Substitutions in a minibinder against a lipocalin-like protein

The target is a lipocalin-like domain-containing protein from the Chryseobacterium group.

Target sequence: MKKLLLLALSAGFMCNSCTVDDDDEFTNQFSLLGVWHPSREIVVSGSTGITLSNTDYSPCYQSSTLEFKTNNTVVTNIFDVNITGNCVSTGIETVNYSYDHTNSKLVIDGENIEIISRTQNELQFVSHYEDEDGDGVDDKIIIVINK

Starting binder sequence: MSEFLKELIEEFRRYGIPLSEEDAQAVAEILKEAKKEGIEIDPEEIEQIFEYLADVLDQYSSEELREYFSPEELKLLRRARRRYYRRYRRFYAQ

Structure prediction before any mutation:
């Protein structure tokens, strides 16, 4: 018999986040709108700028979705393999986003998102920084998502 | 090797993080310290383990962590945190 985790109480997600005002977003030029899937992770050395790794995510994680909507929300549905080996949703979250096309500024859930590159069908952004190669300098952990 | 360590190794292996016996022992010691502090973690529940290991990384300075953990153990903790954050804290700043 498999037991599901009793999730420990974590600090609550901020319930009083400010949302950015709706502005009329572009419908065609470098549009974020639509459903995206995580495809791969890129790690770039903070000390040298050299790519340390470029690795496809698992097929299960790749089935996850990030849907940017016209109402300035992004809906994420993250999939992962459970203890019995099945790919299941770990939950759906909806958070506010704003995108200033003129300055290429993306804010999701109150966090400034550093965009590495963007095309119509591919977005690369920094997830976070951490010292992956152990040299004492934080490295850039990049998520690649595709339409 | 204890039944707990075997279970821990198998759970981590299932999630794509193979542990040596030394790494499994390190994780077990971290969980043992949690129990002493009154934090109940079910060793069969890998997601609770990932959450606790992520919290350890988030609570302590890099200097404190290096005093207690080897570089390989820290790499393990960071991988566990990354896995946990992908599931539950999808847009976080460091």
């Amino acid at each position: 018999m498999k037991k599901l985790l009793l999730l420990a109480l974590s600090a609550g997600f901020m319930c009083n986040s400010c949302t950015v005002d709706d502005d009329d977003e572009f419908t065609n030029q470098f549009s974020l709108l639509g459903v995206w899937h995580p495809s791969r992770e890129i790690v770039v050395s903070g000390s040298t700028g050299i790519t340390l790794s470029n690795t496809d995510y698992s097929p299960c994680y790749q089935s996850s979705t990030l849907e940017f909507k016209t109402n300035n929300t992004v809906v994420t549905n993250i999939f992962d393999v459970n203890i019995t080996g099945n790919c299941v949703s770990t939950g759906i979250e909806t958070v506010n986003y704003s995108y200033d096309h003129t300055n290429s500024k993306l804010v999701i859930d109150g966090e400034n998102i550093e965009i590495i590159s963007r095309t119509q069908n591919e977005l690369q952004f920094v997830s976070h920084y951490e010292d992956e190669d152990g040299d004492g300098v934080d490295d850039k952990i990049i998520i690649v998502i595709n339409k | 090797m204890s039944e707990f360590l075997k279970e821990l190794i198998e759970e981590f292996r299932r999630y794509g993080i193979p542990l040596s016996e030394e790494d499994a022992q390190a994780v077990a010691e971290i969980l043992k310290e949690a129990k002493k502090e009154g934090i109940e973690i079910d060793p069969e529940e890998i997601e609770q383990i990932f959450e606790y290991l992520a919290d350890v990384l988030d609570q302590y300075s890099s200097e404190e962590l290096r005093e207690y953990f080897s570089p390989e153990e820290l790499k393990l903790l960071r991988r566990a945190r990354r896995r946990y954050y992908r599931r539950y804290r999808r847009f976080y700043a460091q």

Every structure here is computed, and every binding outcome is inferred from those predictions rather than measured.

Does the binder with Tyr92→Trp hold the target more or less tightly than the starting design? More tightly, by prediction, so it becomes the baseline. In the binder's C-terminal loop, tyrosine rests against target His128 and hydrogen-bonds to it. With tryptophan the binder shifts, and the ring lies among target Leu66, Val74, Val95, Ile108 and Phe125, with hydrogen bonds from this residue to target Thr76 and Glu93. The larger ring probably suits this mostly hydrophobic patch.

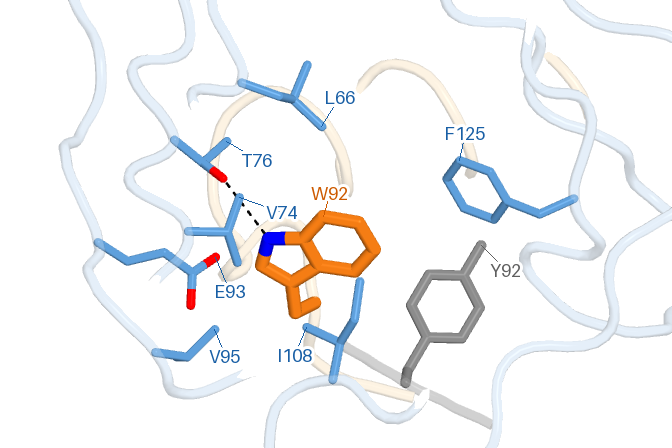
Tyr92→Trp, with the old side chain in gray, the new in orange, and target residues including Leu66, Thr76 and Phe125 in blue. Each close-up shows one of several predicted models, with close polar atoms joined by dashes; the text goes by what most predictions agree on, which may be fewer bonds.

How does binding fare with Arg81→Asp and Trp92→Ser? Predicted binding is greatly impaired, and the baseline stays. Binder Arg81, in helix 5, forms a salt bridge with target Glu130, which aspartate would tend to repel, while serine is too small to cover tryptophan's hydrophobic patch. Either could be responsible, but the variant cannot be placed reliably on the target.

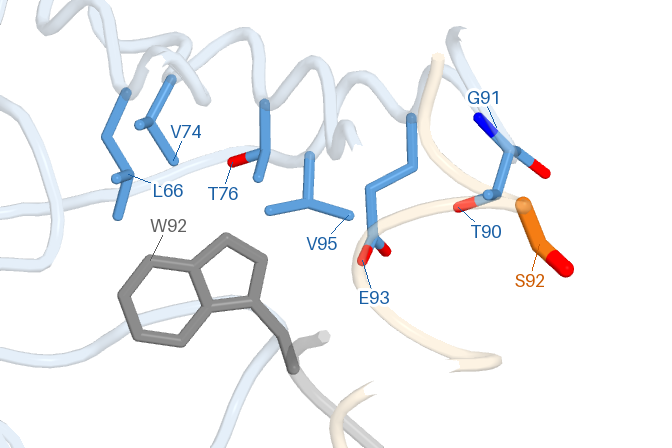
Trp92→Ser, overlaid on the earlier pose near target Leu66, Val74 and Val95.

What does Ala93→Lys do to binding? Modelled binding becomes stronger, and the substitution is kept. Alanine in this loop has no lasting partner, whereas lysine forms a salt bridge with target Glu111 and a backbone hydrogen bond with target Ser127. Pairing opposite charges is a likely source of the gain, although the binder also moves and trades contacts elsewhere.

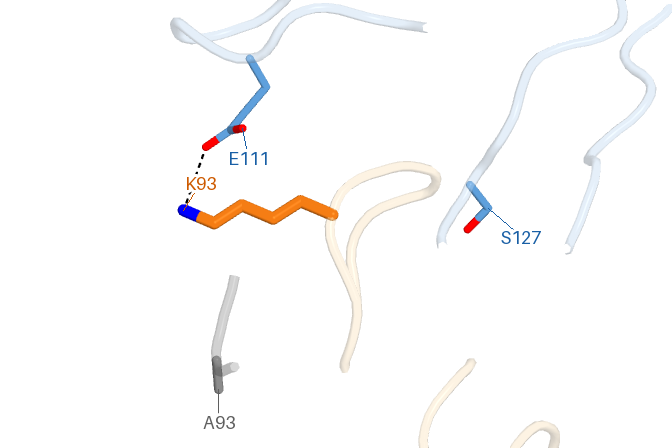
Ala93→Lys beside target Glu111 and Ser127.

Is the variant with Gln48→Ala, Gln59→Glu and Phe91→Trp a tighter or looser binder than the baseline? It is predicted to be tighter, and all three carry forward. The two helix 3 positions make no steady target contact before or after. At loop position 91, tryptophan retains phenylalanine's contacts with target Leu66, Thr76 and Ile78, gives up others, and reaches target Ile108 and Phe125 as the binder resettles. A better hydrophobic fit is plausible, but this step does not isolate it.

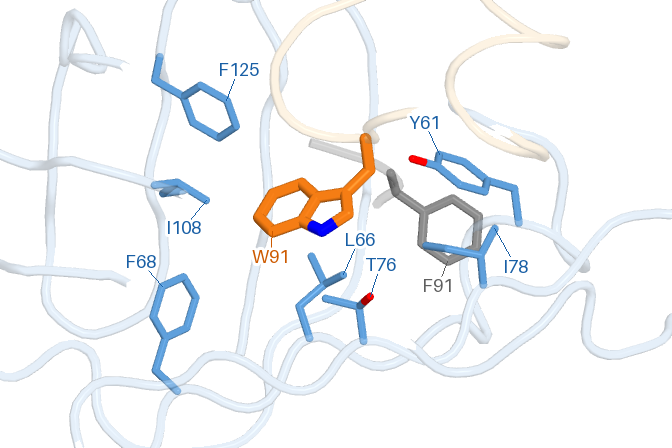
Phe91→Trp among target Leu66, Thr76, Ile78, Ile108 and Phe125.

What is the outcome of Glu44→Ser with Tyr85→Ala? Computed binding is severely impaired, so neither is kept. Binder Glu44, in a loop, and Tyr85, in helix 5, have no steady target partners, yet the variant has no dependable bound arrangement. The contacts do not explain this result.

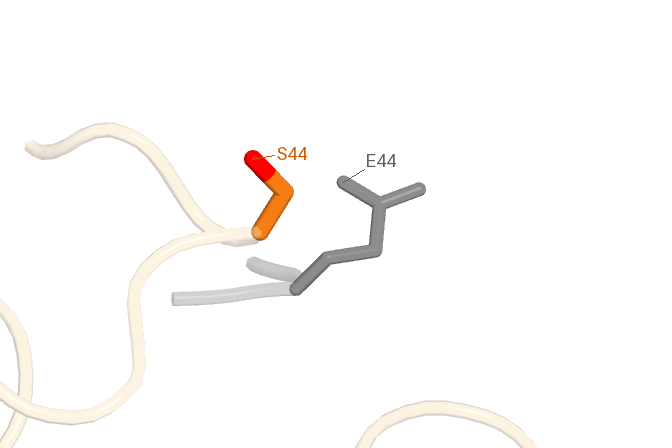
Glu44→Ser, with no target residue near enough to draw.

What consequence do Glu29→Lys and Lys75→Val have? Predicted binding becomes much stronger, and both join the baseline. Position 29, in helix 2, has no steady target contact either way. In helix 5, lysine 75 leans on target Glu132, while valine also meets target Leu52 and Asp133. The binder shifts, bringing its Leu74 against target Asp133 and its Arg66 against target Gly134, at the cost of some salt bridges. Compact, nonpolar valine may let the helix sit closer to this target loop, though neither substitution is tested alone.

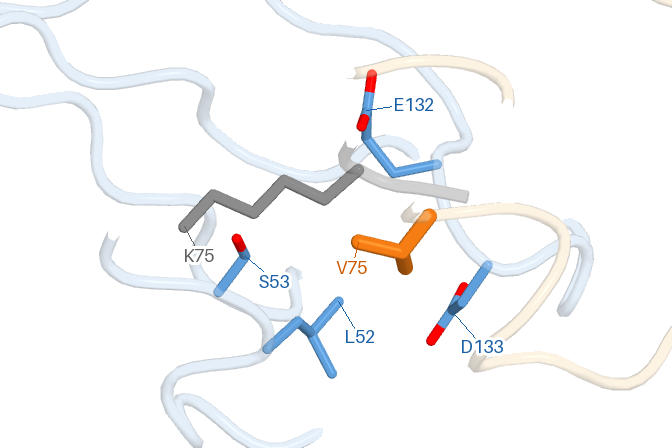
Lys75→Val near target Leu52, Ser53, Glu132 and Asp133.

Does Trp91→Phe bind more or less avidly than the baseline? Far less avidly in the prediction, so tryptophan stays. Phenylalanine returns to target Pro38, Tyr61 and Ile143 and loses target Ile108 and Phe125, while binder Ser62, Arg66 and Leu74 lose contacts with the target loop around Asp133. This lone reversal shows that tryptophan matters here, probably because its larger ring reaches further across the hydrophobic patch.

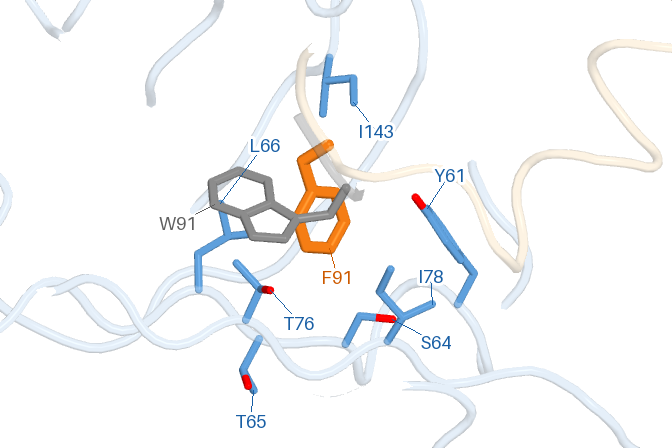
Trp91→Phe among target Tyr61, Leu66, Thr76, Ile78 and Ile143.

How does binding respond to Arg79→Met? It is predicted to be greatly impaired, and arginine is retained. From helix 5, arginine hydrogen-bonds to Ser53 and Thr55 on a target strand. Methionine is also long but cannot donate hydrogen bonds to those hydroxyl groups. That may explain the loss, though the variant's position on the target is uncertain.

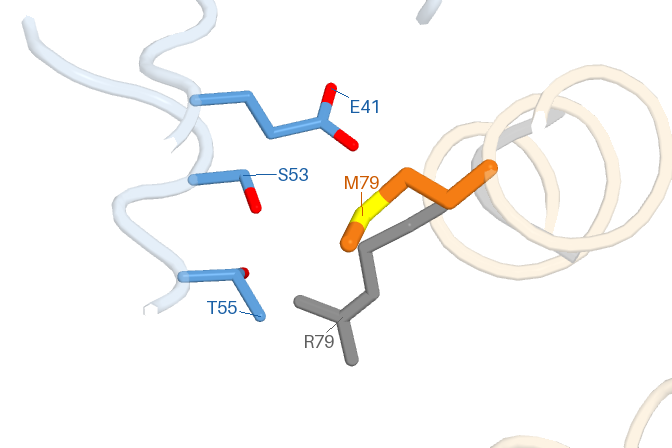
Arg79→Met, overlaid on the earlier pose near target Glu41, Ser53 and Thr55.

What follows from combining Tyr15→Phe, Arg83→Pro and Trp92→Tyr? Modelled binding becomes much weaker, and all are dropped. In helix 1, tyrosine 15 sits against target Ile83, which phenylalanine only grazes. Proline removes the salt bridge from binder Arg83 to target Asp80 and may distort helix 5. Tyrosine at 92 keeps target Ile108 and Phe125 and adds Glu111, but loses Val95, Asp109 and Ile113. Any of these changes could contribute.

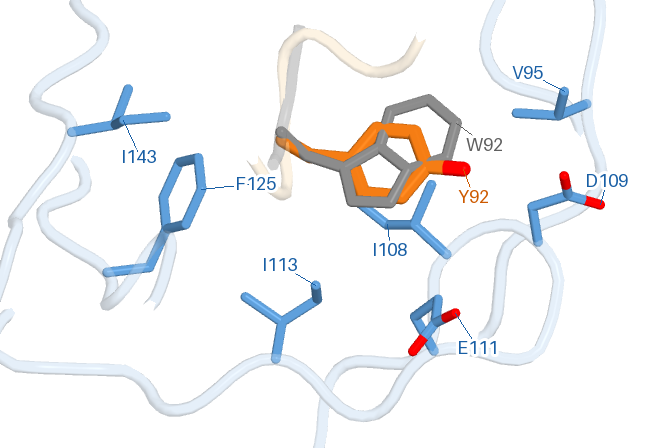
Trp92→Tyr near target Val95, Ile108, Glu111, Ile113 and Phe125.

Does Gln94→Val tighten or loosen the binder's hold? It loosens the predicted hold greatly, leaving the baseline as it is. Glutamine, the binder's last residue, hydrogen-bonds to target Tyr61 and lies against target Ile143. Valine preserves only the backbone hydrogen bond to target Ser127, suggesting that this site needs a longer side chain with a polar tip.

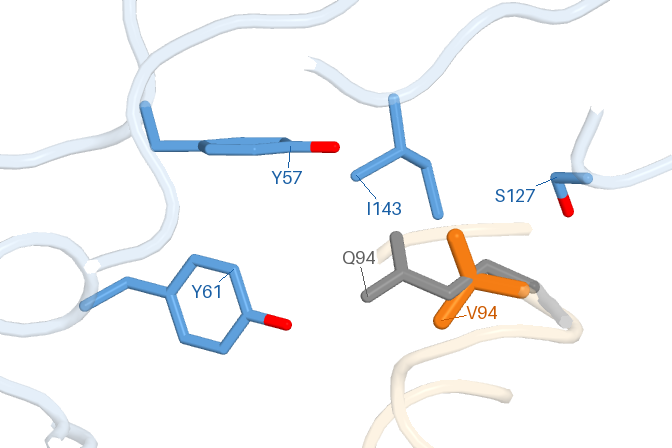
Gln94→Val near target Tyr57, Tyr61, Ser127 and Ile143.

How is the outcome of Lys93→Leu best described? Predicted binding is sharply impaired, so lysine remains. Leucine still touches target Glu111 but cannot form a salt bridge with it. Elsewhere, binder Arg79 loses its bond to target Ser53, and binder Arg86 its bridge to target Asp80. Since lysine outperforms both alanine and leucine, its positive charge seems to be what counts.

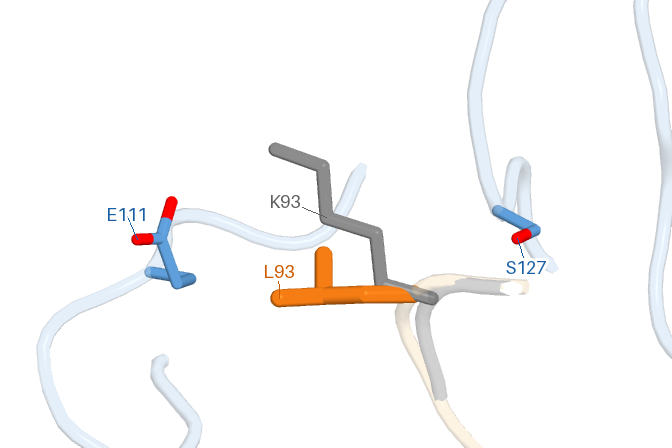
Lys93→Leu beside target Glu111 and Ser127.

What effect do Tyr15→Trp, Arg66→Tyr and Pro71→Lys have together? Computed binding becomes far weaker, and none is adopted. Tryptophan at 15 leaves target Ile83 and only brushes target Val81. In helix 4, tyrosine trades arginine's contact with target Gly134 for a hydrogen bond to the backbone of target Asp133, which lysine in helix 5 meets more fully than proline does. These gains may be outweighed by contacts lost at binder Tyr15, Ser62, Leu74 and Arg78.

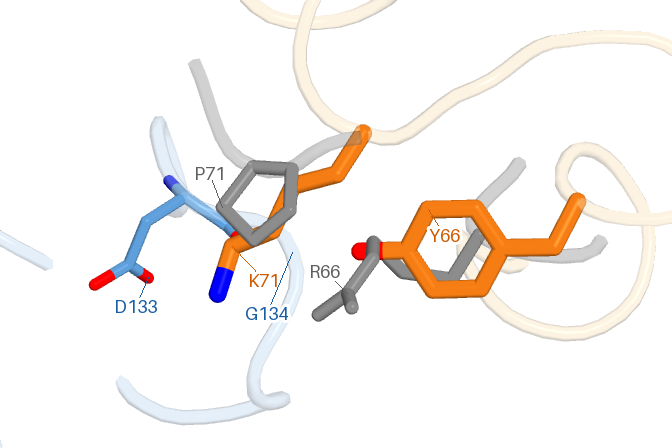
Arg66→Tyr and Pro71→Lys beside target Asp133 and Gly134.

Is binding more or less avid with Leu74→Asn? It is expected to be much less avid, and the baseline stands. Leucine in helix 5 nestles against target Asp133, while the asparagine variant has no trustworthy placement. A polar amide is probably a poor replacement for leucine's nonpolar surface.

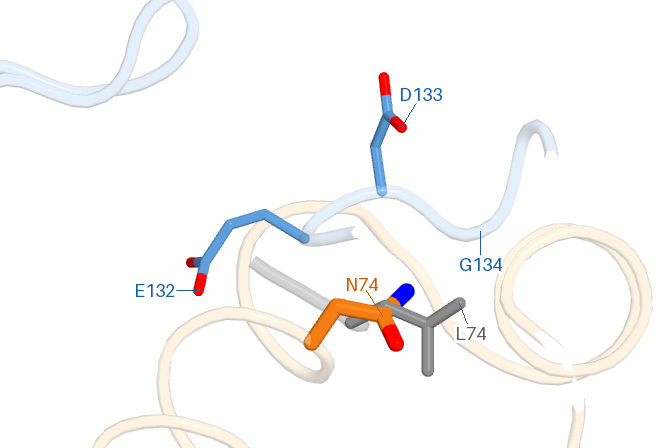
Leu74→Asn, overlaid on the earlier pose near target Glu132, Asp133 and Gly134.

How does Leu74→Lys turn out? Modelled binding is greatly impaired, and leucine stays. A positive charge might seem suited to target Glu132 and Asp133, but no reliable complex emerges. Together with the asparagine result, this suggests that leucine's shape and nonpolar character matter more here than matching charge.

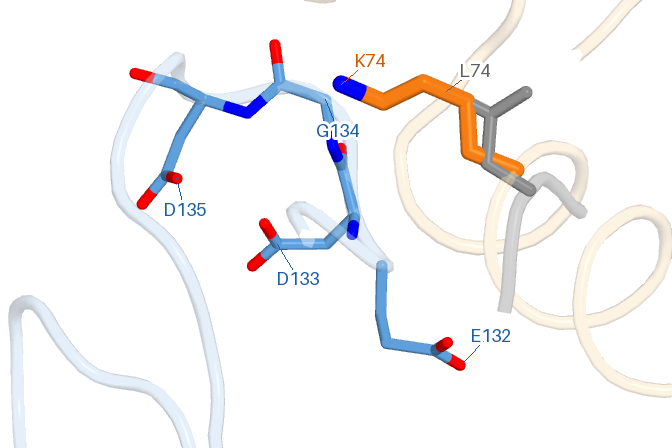
Leu74→Lys, overlaid on the earlier pose near target Glu132, Asp133, Gly134 and Asp135.

What happens to binding with Pro71→Val and Lys93→Leu? It is predicted to become much weaker, so the pair is discarded. Valine makes firmer contact with target Asp133 than proline does, but binder Leu74 loses its own contact there. Leucine at 93 again forfeits the salt bridge to target Glu111. That substitution is costly by itself, so valine's effect is unclear, beyond failing to rescue it.

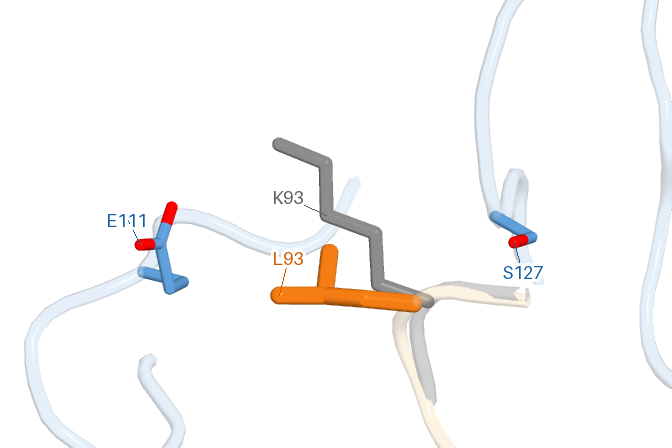
Lys93→Leu in the double variant, with target Glu111 and Ser127.

Does the variant with Arg14→Lys and Leu74→Phe bind more or less tightly than the baseline? Far less tightly, as computed, and neither carries forward. Position 14, in helix 1, only skims target Ile83 with either side chain. Phenylalanine loses leucine's contact with target Asp133, the binder shifts, and its Val75 parts from target Leu52, Glu132 and Asp133. The ring may be too bulky for this spot, though the two substitutions are not tested separately.

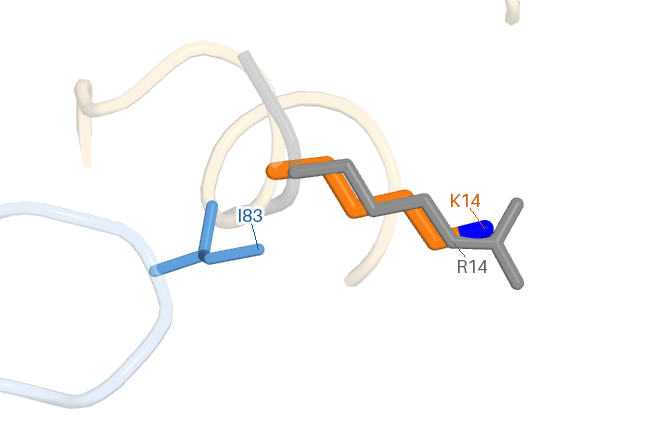
Arg14→Lys near target Ile83.

What is the binding outcome of Arg66→Ala? Predicted binding is heavily impaired, and arginine is kept. Alanine loses the helix 4 contact with target Gly134, and binder Arg79, Arg82 and Trp92 also give up contacts. Arginine's long reach may help steady the binder against this acidic target loop.

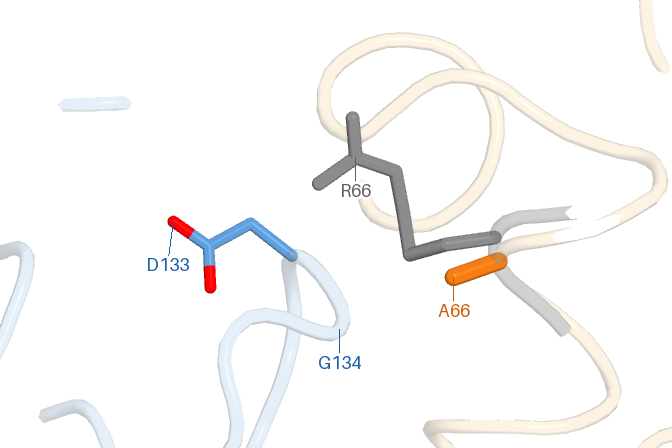
Arg66→Ala near target Asp133 and Gly134.

The best design overall carries Glu29→Lys, Gln48→Ala, Gln59→Glu, Lys75→Val, Phe91→Trp, Tyr92→Trp and Ala93→Lys. It is predicted to bind far better than the starting design, with a confidently modelled interface.

Final binder sequence: MSEFLKELIEEFRRYGIPLSEEDAQAVAKILKEAKKEGIEIDPEEIEAIFEYLADVLDEYSSEELREYFSPEELVLLRRARRRYYRRYRRWWKQ

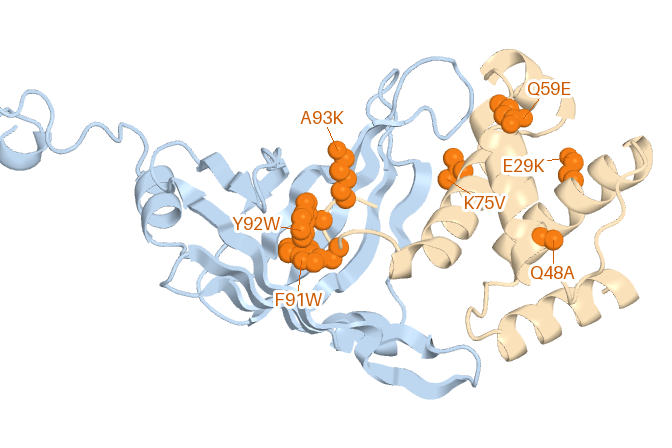
The whole final complex, with the target in pale blue, the binder in pale orange, and side chains that differ from the start as orange spheres.

What does this target want from a binder? The predictions favor large aromatic side chains in the binder's C-terminal loop, where Trp91 and Trp92 cover a hydrophobic patch that includes target Leu66, Ile78, Val95, Ile108 and Phe125. Beside them, they favor a positive charge at binder position 93 for target Glu111, and glutamine's polar reach at 94 for target Tyr61.

Along helix 5, the favored design sets aliphatic Leu74 and Val75 against the target loop around Asp133, supported by Arg66 from helix 4, and uses Arg79 to hydrogen-bond to target Ser53 and Thr55. Binder Arg78, Arg82, Arg83, Arg86 and Arg90 pair with acidic target residues, although none is tested alone.

The predictions argue against smaller rings at binder positions 91 and 92, nonpolar replacements at 79, 93 and 94, polar or charged residues at 74, and trimming Arg66 to alanine. Combined substitutions also suggest caution with a bulky ring at 74, proline at 83, and changes to Glu44 and Tyr85, where lacking a target contact does not make the pair safe to replace.